Client: My target is the flagellar protein FliT from Balneolaceae: MNPLHNIIIQLNDSSQIILNEIDCPEPSIEAIRTKLNQREDLVKKMGIITESNPKESMSEEDRISLKFLFNTFIELNDNIQNKLQNVLDNHKEILGTAVKQRKVEKSYRVLKNPDISYF

The starting nanobody is: EVQLVESGGGLVQAGGSLRLSCAASGFLSNIPALDWYRQAPGKQRVVVASIFPFGVATYSNSVKGRFTISRDNAKNTVYLQMNSLKPEDTAVYYCAAFMRDSGLGVRLEYWGQGTQVTVSS

Co-folded model of the target and the binder:
């Protein structure tokens, strides 16, 4: 059983989906928000595992695998962070020239402040 | 540029406790892990504990159950709480961080100066 490795793999998969959406010609803000929320759920699961206080050893192979998985996450998250602001700015500009809706502004506000403090 | 400074080492009797600190300056959000290594006299430097994103922690068999690694993000500091110390824990303890240089794919290593821990019987 490898619950930490599984969760990080899923976190990386979700992060790649966000990047794929960001790179679309017309990115969906709601699709990105949905995946960011799924990432938050994965982070909560990881917190539950670590709060059970497992002072267990990990093999050197598993430690190296964990480092690799987290390195991948850091790269993906940095890319999301660097690109997401442009998507938000572009979407806000479109709303500013069309009809504004409170639901879209609420989604934009949530997306503008994603929890990226993972250390 | 990341700089790491260890503190908290010293002399302690077997069964005692020490808390080591690793203060990071210039810390970047893209550092994936912080490790504590130790080097006993005449031996190779080995990892004893690691802390990863989200507070995930790992330990070597020799210290599991006795050592606890933790992080205070507000102080940009990583701690190693060492309990039930044994003479074989005597070593210079180092904190280390490993990261990739974005855009170059180069692995960067940062090490502290080390802090001496001596456990007398």
């Amino acid at each position: 059983m490898n619950p930490l490795h599984n969760i990080i793999i899923q976190l990386n998969d979700s992060s790649q989906i966000i990047l794929n959406e960001i790179d679309c010609p017309e990115p969906s803000i709601e699709a990105i928000r949905t995946k960011l929320n799924q990432r938050e759920d994965l982070v909560k699961k990881m917190g539950i595992i670590t709060e059970s206080n497992p002072k267990e050893s990990m093999s050197e192979e598993d430690r190296i695998s964990l480092k690799f998985l987290f390195n991948t996450f850091i790269e993906l998250n940095d890319n999301i962070q660097n690109k997401l602001q442009n998507v938000l700015d572009n979407h806000k500009e479109i709303l500013g020239t069309a009809v504004k809706q409170r639901k879209v502004e609420k989604s934009y506000r949530v997306l503008k402040n994603p929890d990226i403090s993972y250390f | 540029e990341v700089q790491l400074v260890e503190s908290g080492g010293g002399l302690v009797q077997a069964g005692g406790s020490l808390r080591l600190s690793c203060a990071a300056s210039g810390f970047l959000s893209n550092i994936p892990a912080l490790d504590w290594y130790r080097q006993a006299p005449g031996k190779q430097r080995v990892v004893v504990a690691s802390i990863f994103p989200f507070g995930v922690a790992t330990y070597s068999n020799s210290v599991k159950g006795r050592f606890t690694i933790s992080r205070d993000n507000a102080k940009n500091t990583v701690y190693l709480q060492m309990n039930s110390l044994k003479p074989e824990d005597t070593a210079v303890y180092y904190c280390a961080a490993f990261m990739r240089d974005s855009g170059l794919g180069v692995r960067l290593e940062y090490w502290g100066q080390g802090t001496q821990v001596t456990v007398s019987s």

How does it sit?

Consultant: Structures and outcomes here are computed rather than measured, with each effect drawn from comparing the scores of predicted interfaces. Numbering runs sequentially along each chain.

The binder's CDR2 supplies a hydrophobic core. Its Phe52 lies against FliT's Arg63, Leu66, Lys67 and Phe70, while its Phe54 nestles among FliT's Leu11, Val43, Met46, Phe70, Phe73 and Tyr118. Binder Asp35 and Arg100 form salt bridges with target Lys67 and Glu75, respectively. This design is the reference until a mutant outranks it.

Client: What about Phe52 to Lys with Phe54 to Trp?

Consultant: That mutant is far inferior by the score, with no reliable pose. One core ring becomes a charged chain and the other grows, so either swap could spoil the fit around FliT's Phe70.

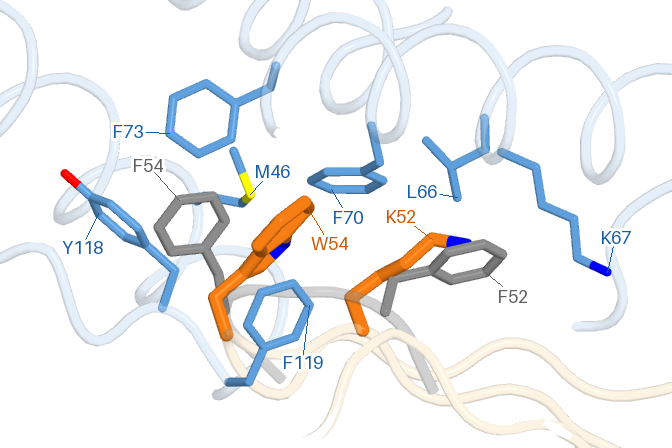
Phe52 to Lys and Phe54 to Trp are overlaid on the reference pose near target Phe70, with old side chains gray, new ones orange and target residues blue. Here and below, any dashes link polar atoms that lie close in one sampled model; only those that persist from model to model count as bonds in the text.

Client: And Asn30 to Ile with Asp35 to Val, in CDR1?

Consultant: By the score it is far inferior, and its placement is uncertain. Asn30 only grazes FliT, so losing Asp35's salt bridge to target Lys67 seems the likelier cause.

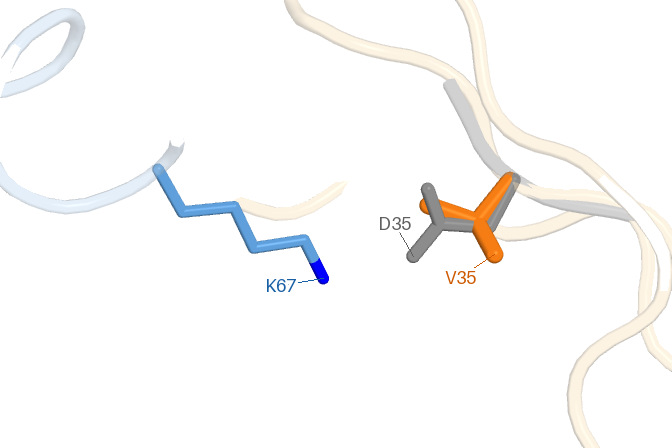
Asp35 to Val is overlaid on the reference pose beside target Lys67.

Client: How does Phe54 to Tyr with Arg100 to His fare?

Consultant: It scores as far inferior, without a dependable pose. Tyrosine may push a hydroxyl into a greasy pocket, while histidine in CDR3 probably cannot keep the bridge to FliT's Glu75.

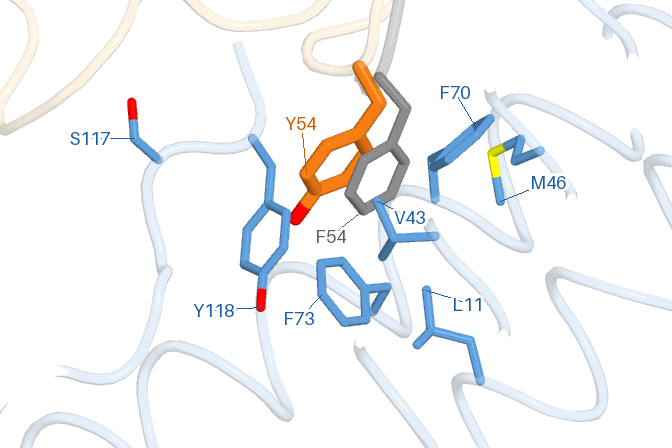
Phe54 to Tyr is set on the reference pose among target Leu11, Val43 and Met46.

Client: Suppose Ser50 goes to Trp and Phe52 to Val?

Consultant: The result is far inferior by the score, and no clear docking emerges. In CDR2, tryptophan may crowd FliT's Arg63, and valine would cover less of that helix than phenylalanine does.

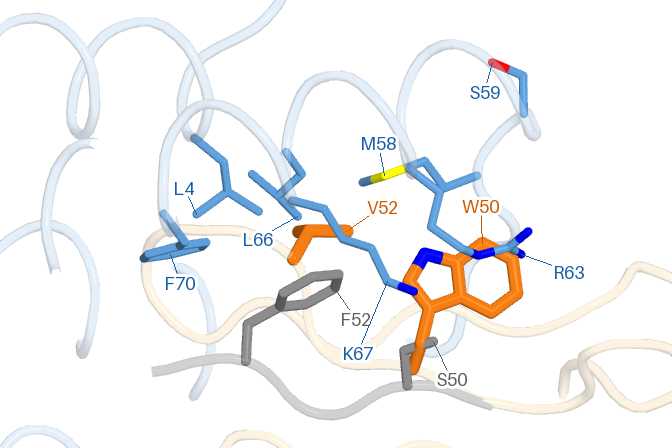
Ser50 to Trp and Phe52 to Val are overlaid near target Arg63, Leu66 and Lys67.

Client: What of Ile31 to Val with Arg100 to Tyr?

Consultant: This one is superior by the score and becomes the reference. Tyr100 trades the salt bridge for packing against FliT's Phe68 and Asn71, plus a backbone hydrogen bond to the latter. Binder Ser102 now hydrogen-bonds to target Glu75, perhaps compensating, though binder Lys64 leaves target Ser57. Position 31 in CDR1 stays marginal, but the swaps' effects cannot be separated.

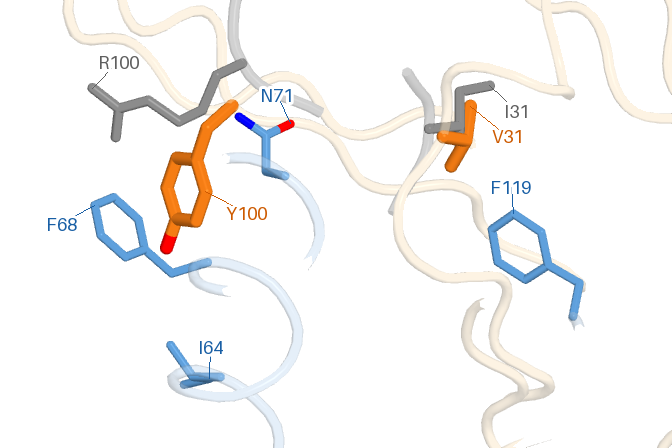
Arg100 to Tyr and Ile31 to Val appear in the new pose with target Phe68, Asn71 and Phe119.

Client: Then Pro53 to Val with Thr58 to Asp?

Consultant: Far inferior by the score, with no trustworthy pose. Pro53 rests on FliT's Phe70 and Phe119, and Thr58 on its Met58. Removing proline may loosen CDR2, and aspartate would put a charge beside a nonpolar partner.

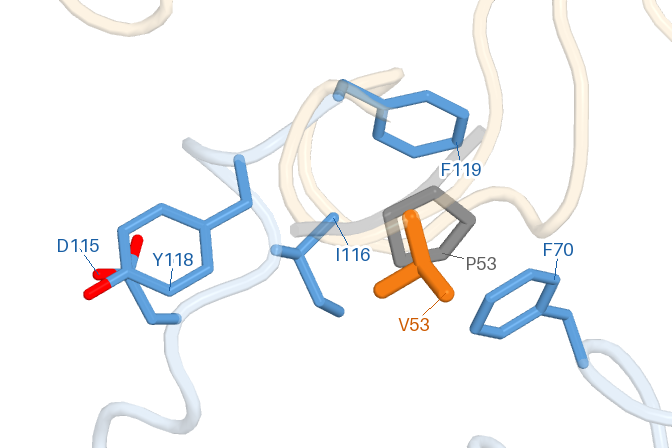
Pro53 to Val is overlaid near target Phe70 and Phe119.

Client: How about Ser50 to Glu with Pro53 to Phe?

Consultant: The score ranks it inferior. Where serine simply touches target Arg63, Glu50 forms salt bridges with Arg63 and Lys67. Phe53 keeps target Phe70 and exchanges Phe119 for Phe73 and Ile74, while binder Phe54 loses its backbone hydrogen bond to target Tyr118. The added ring may disturb FliT's tail, outweighing the new bridges.

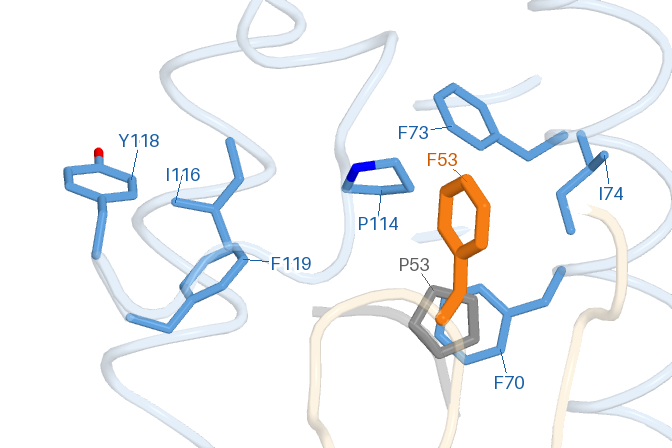
Pro53 to Phe is shown with target Phe70, Phe73 and Ile74.

Client: And Ser50 to Tyr with Pro53 to Tyr?

Consultant: That pair is far inferior by the score. No pose is convincing, but two large rings may not fit where small residues meet FliT's Arg63 and Phe70.

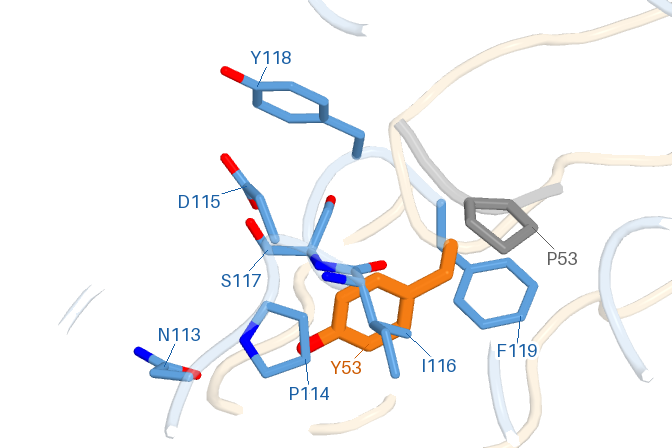
Pro53 to Tyr is overlaid beside target Tyr118 and Phe119.

Client: What does Phe54 to Tyr do alongside Tyr59 to Val?

Consultant: It comes out far inferior by the score and cannot be placed reliably. Valine removes a CDR2 ring that leans on FliT's Lys55. Both Tyr54 mutants fare badly, suggesting that the pocket dislikes a hydroxyl, though neither isolates it.

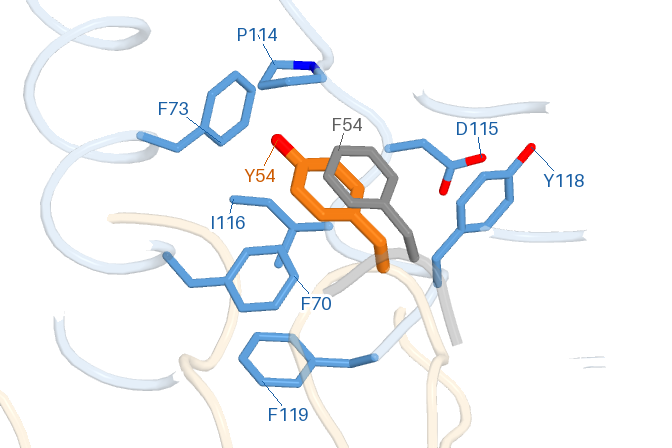
Phe54 to Tyr is overlaid near target Phe70, Phe73 and Tyr118.

Client: What about Val31 to Ala with Phe52 to Val?

Consultant: By the score, far inferior, with the docking unresolved. Val31 hardly reaches FliT, so suspicion falls on losing Phe52's broad contact with target Leu66, Lys67 and Phe70.

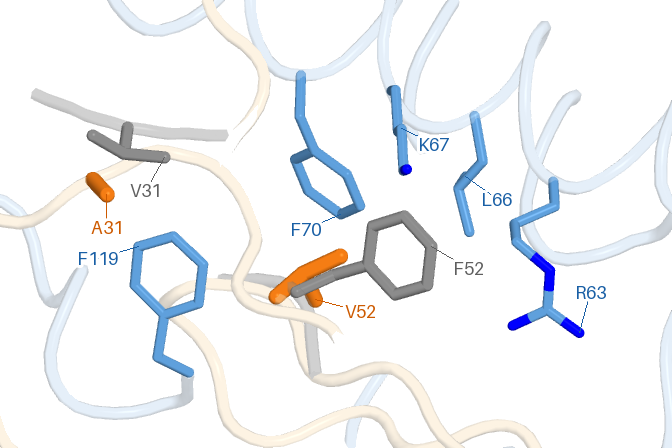
Phe52 to Val and Val31 to Ala are overlaid with target Leu66, Phe70 and Phe119.

Client: And Leu34 to Gly with Ser50 to Glu?

Consultant: The mutant is far inferior by the score and lacks a credible pose. Leu34 has no consistent target contact here, but glycine could destabilize CDR1. Glu50 docks in another pairing, yet may still contribute.

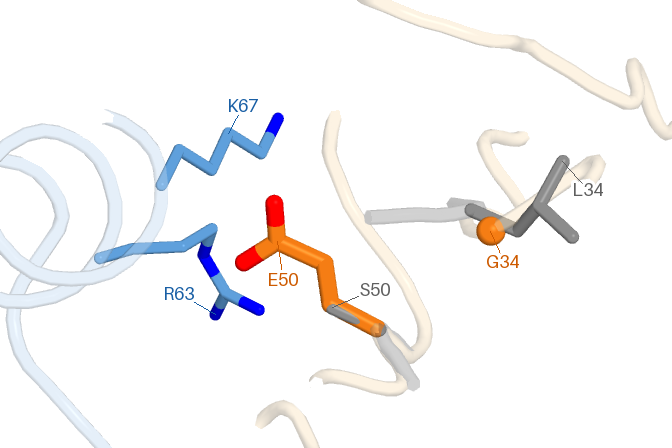
Ser50 to Glu and Leu34 to Gly are overlaid with target Arg63 and Lys67.

Client: How does Val31 to Ile with Ser50 to Gln compare?

Consultant: It is far inferior by the score, and its pose is doubtful. Ile31 is tolerated in the starting design, which points toward glutamine beside FliT's Arg63, but the contacts do not explain so large a drop.

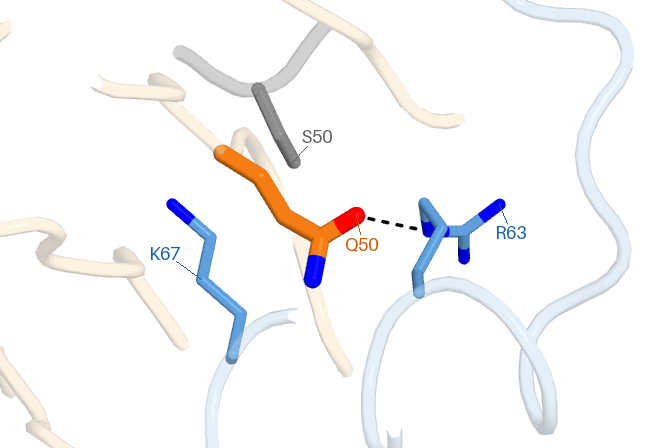
Ser50 to Gln is shown beside target Arg63 and Lys67.

Client: What happens with Tyr59 to Phe and Tyr100 to Phe?

Consultant: They leave the score about level, so the reference stands. Phe59 gives up target Lys55 and only brushes Ser57. Phe100 loses the packing and hydrogen bond, merely skimming target Asn71 and Glu75. Those tyrosine contacts therefore seem dispensable.

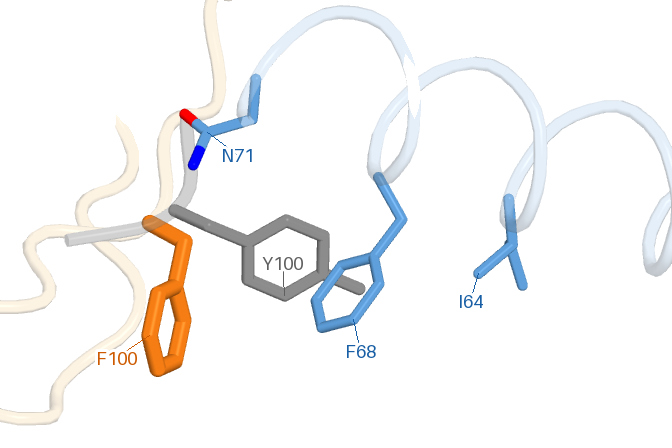
Tyr100 to Phe is shown with target Phe68 and Asn71.

Client: And Ser29 to Thr with Val56 to Ile?

Consultant: Superior by the score, so both swaps carry forward. In CDR2, Ile56 keeps valine's contacts with FliT's Leu4 and Met46 and adds Thr50 and Phe70, plausibly filling spare room. Position 29 in CDR1 stays peripheral. Binder Lys64 gains a salt bridge to target Glu56, while binder Phe54 loses its backbone bond to target Tyr118, apparently an affordable loss.

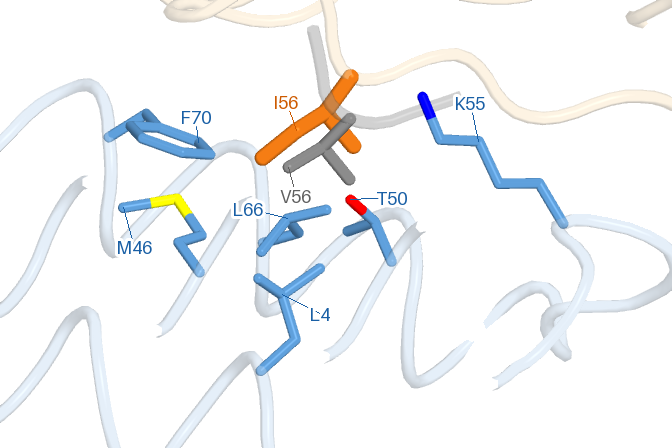
Val56 to Ile is shown among target Leu4, Met46, Thr50 and Phe70.

Client: What about Pro32 to Ile with Arg107 to Asn?

Consultant: That mutant is far superior by the score and takes over as the reference. In CDR1, Ile32 meets the same target residues as proline, Phe70, Asn71 and Ile74, perhaps more snugly. In CDR3, Asn107 hydrogen-bonds to target Asn71, where arginine has no steady partner. Binder Tyr59 also gains a backbone bond with target Met58, while some contacts go, including the bridge to target Glu56. Neither swap can take sole credit.

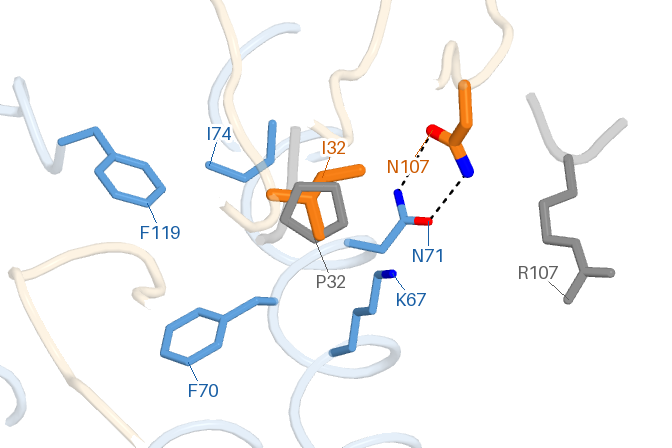
Pro32 to Ile and Arg107 to Asn are shown with target Phe70, Asn71 and Ile74.

Client: And Leu34 to Tyr with Ile56 to His?

Consultant: It is inferior by the score. Position 34 now touches FliT's Phe119 with either side chain, but His56 keeps only target Leu4, losing Met46, Thr50 and Phe70. A polar ring probably suits that patch poorly.

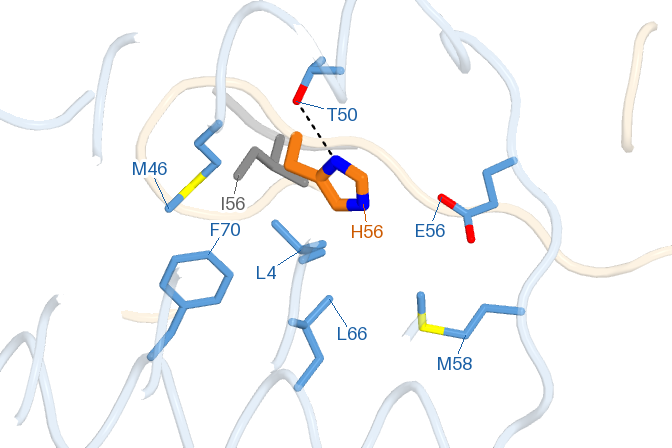
Ile56 to His is shown with target Leu4, Met46, Thr50 and Phe70.

Client: Which design ranks highest overall?

Consultant: The one carrying Ser29 to Thr, Ile31 to Val, Pro32 to Ile, Val56 to Ile, Arg100 to Tyr and Arg107 to Asn. It is far superior to the start by the score, with a confidently predicted interface.

Its sequence is: EVQLVESGGGLVQAGGSLRLSCAASGFLTNVIALDWYRQAPGKQRVVVASIFPFGIATYSNSVKGRFTISRDNAKNTVYLQMNSLKPEDTAVYYCAAFMYDSGLGVNLEYWGQGTQVTVSS

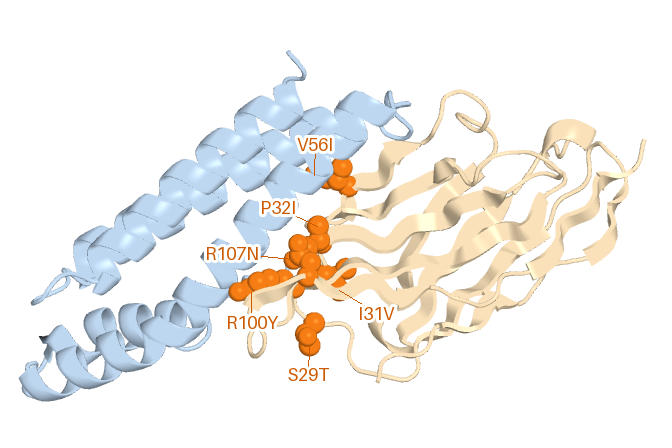
The whole complex shows FliT in pale blue and the binder in pale orange, with side chains changed from the start as orange spheres.

Client: So what does FliT want from a binder?

Consultant: The predictions favor a hydrophobic core around target Phe70: phenylalanine at binder positions 52 and 54, proline at 53, and isoleucine at 32 and 56. Around it they favor polar partners, with binder Asp35 bridging target Arg63 and Lys67, and Asn107 bonding to target Asn71. Binder position 100 seems to accept tyrosine or phenylalanine, and its contacts shift, ending on target Glu75 and Asp78.

They argue against enlarging binder Ser50, replacing the core phenylalanines or Pro53, removing Asp35's charge, or putting histidine at 56. Since the swaps all come in pairs, each single-position preference remains an inference.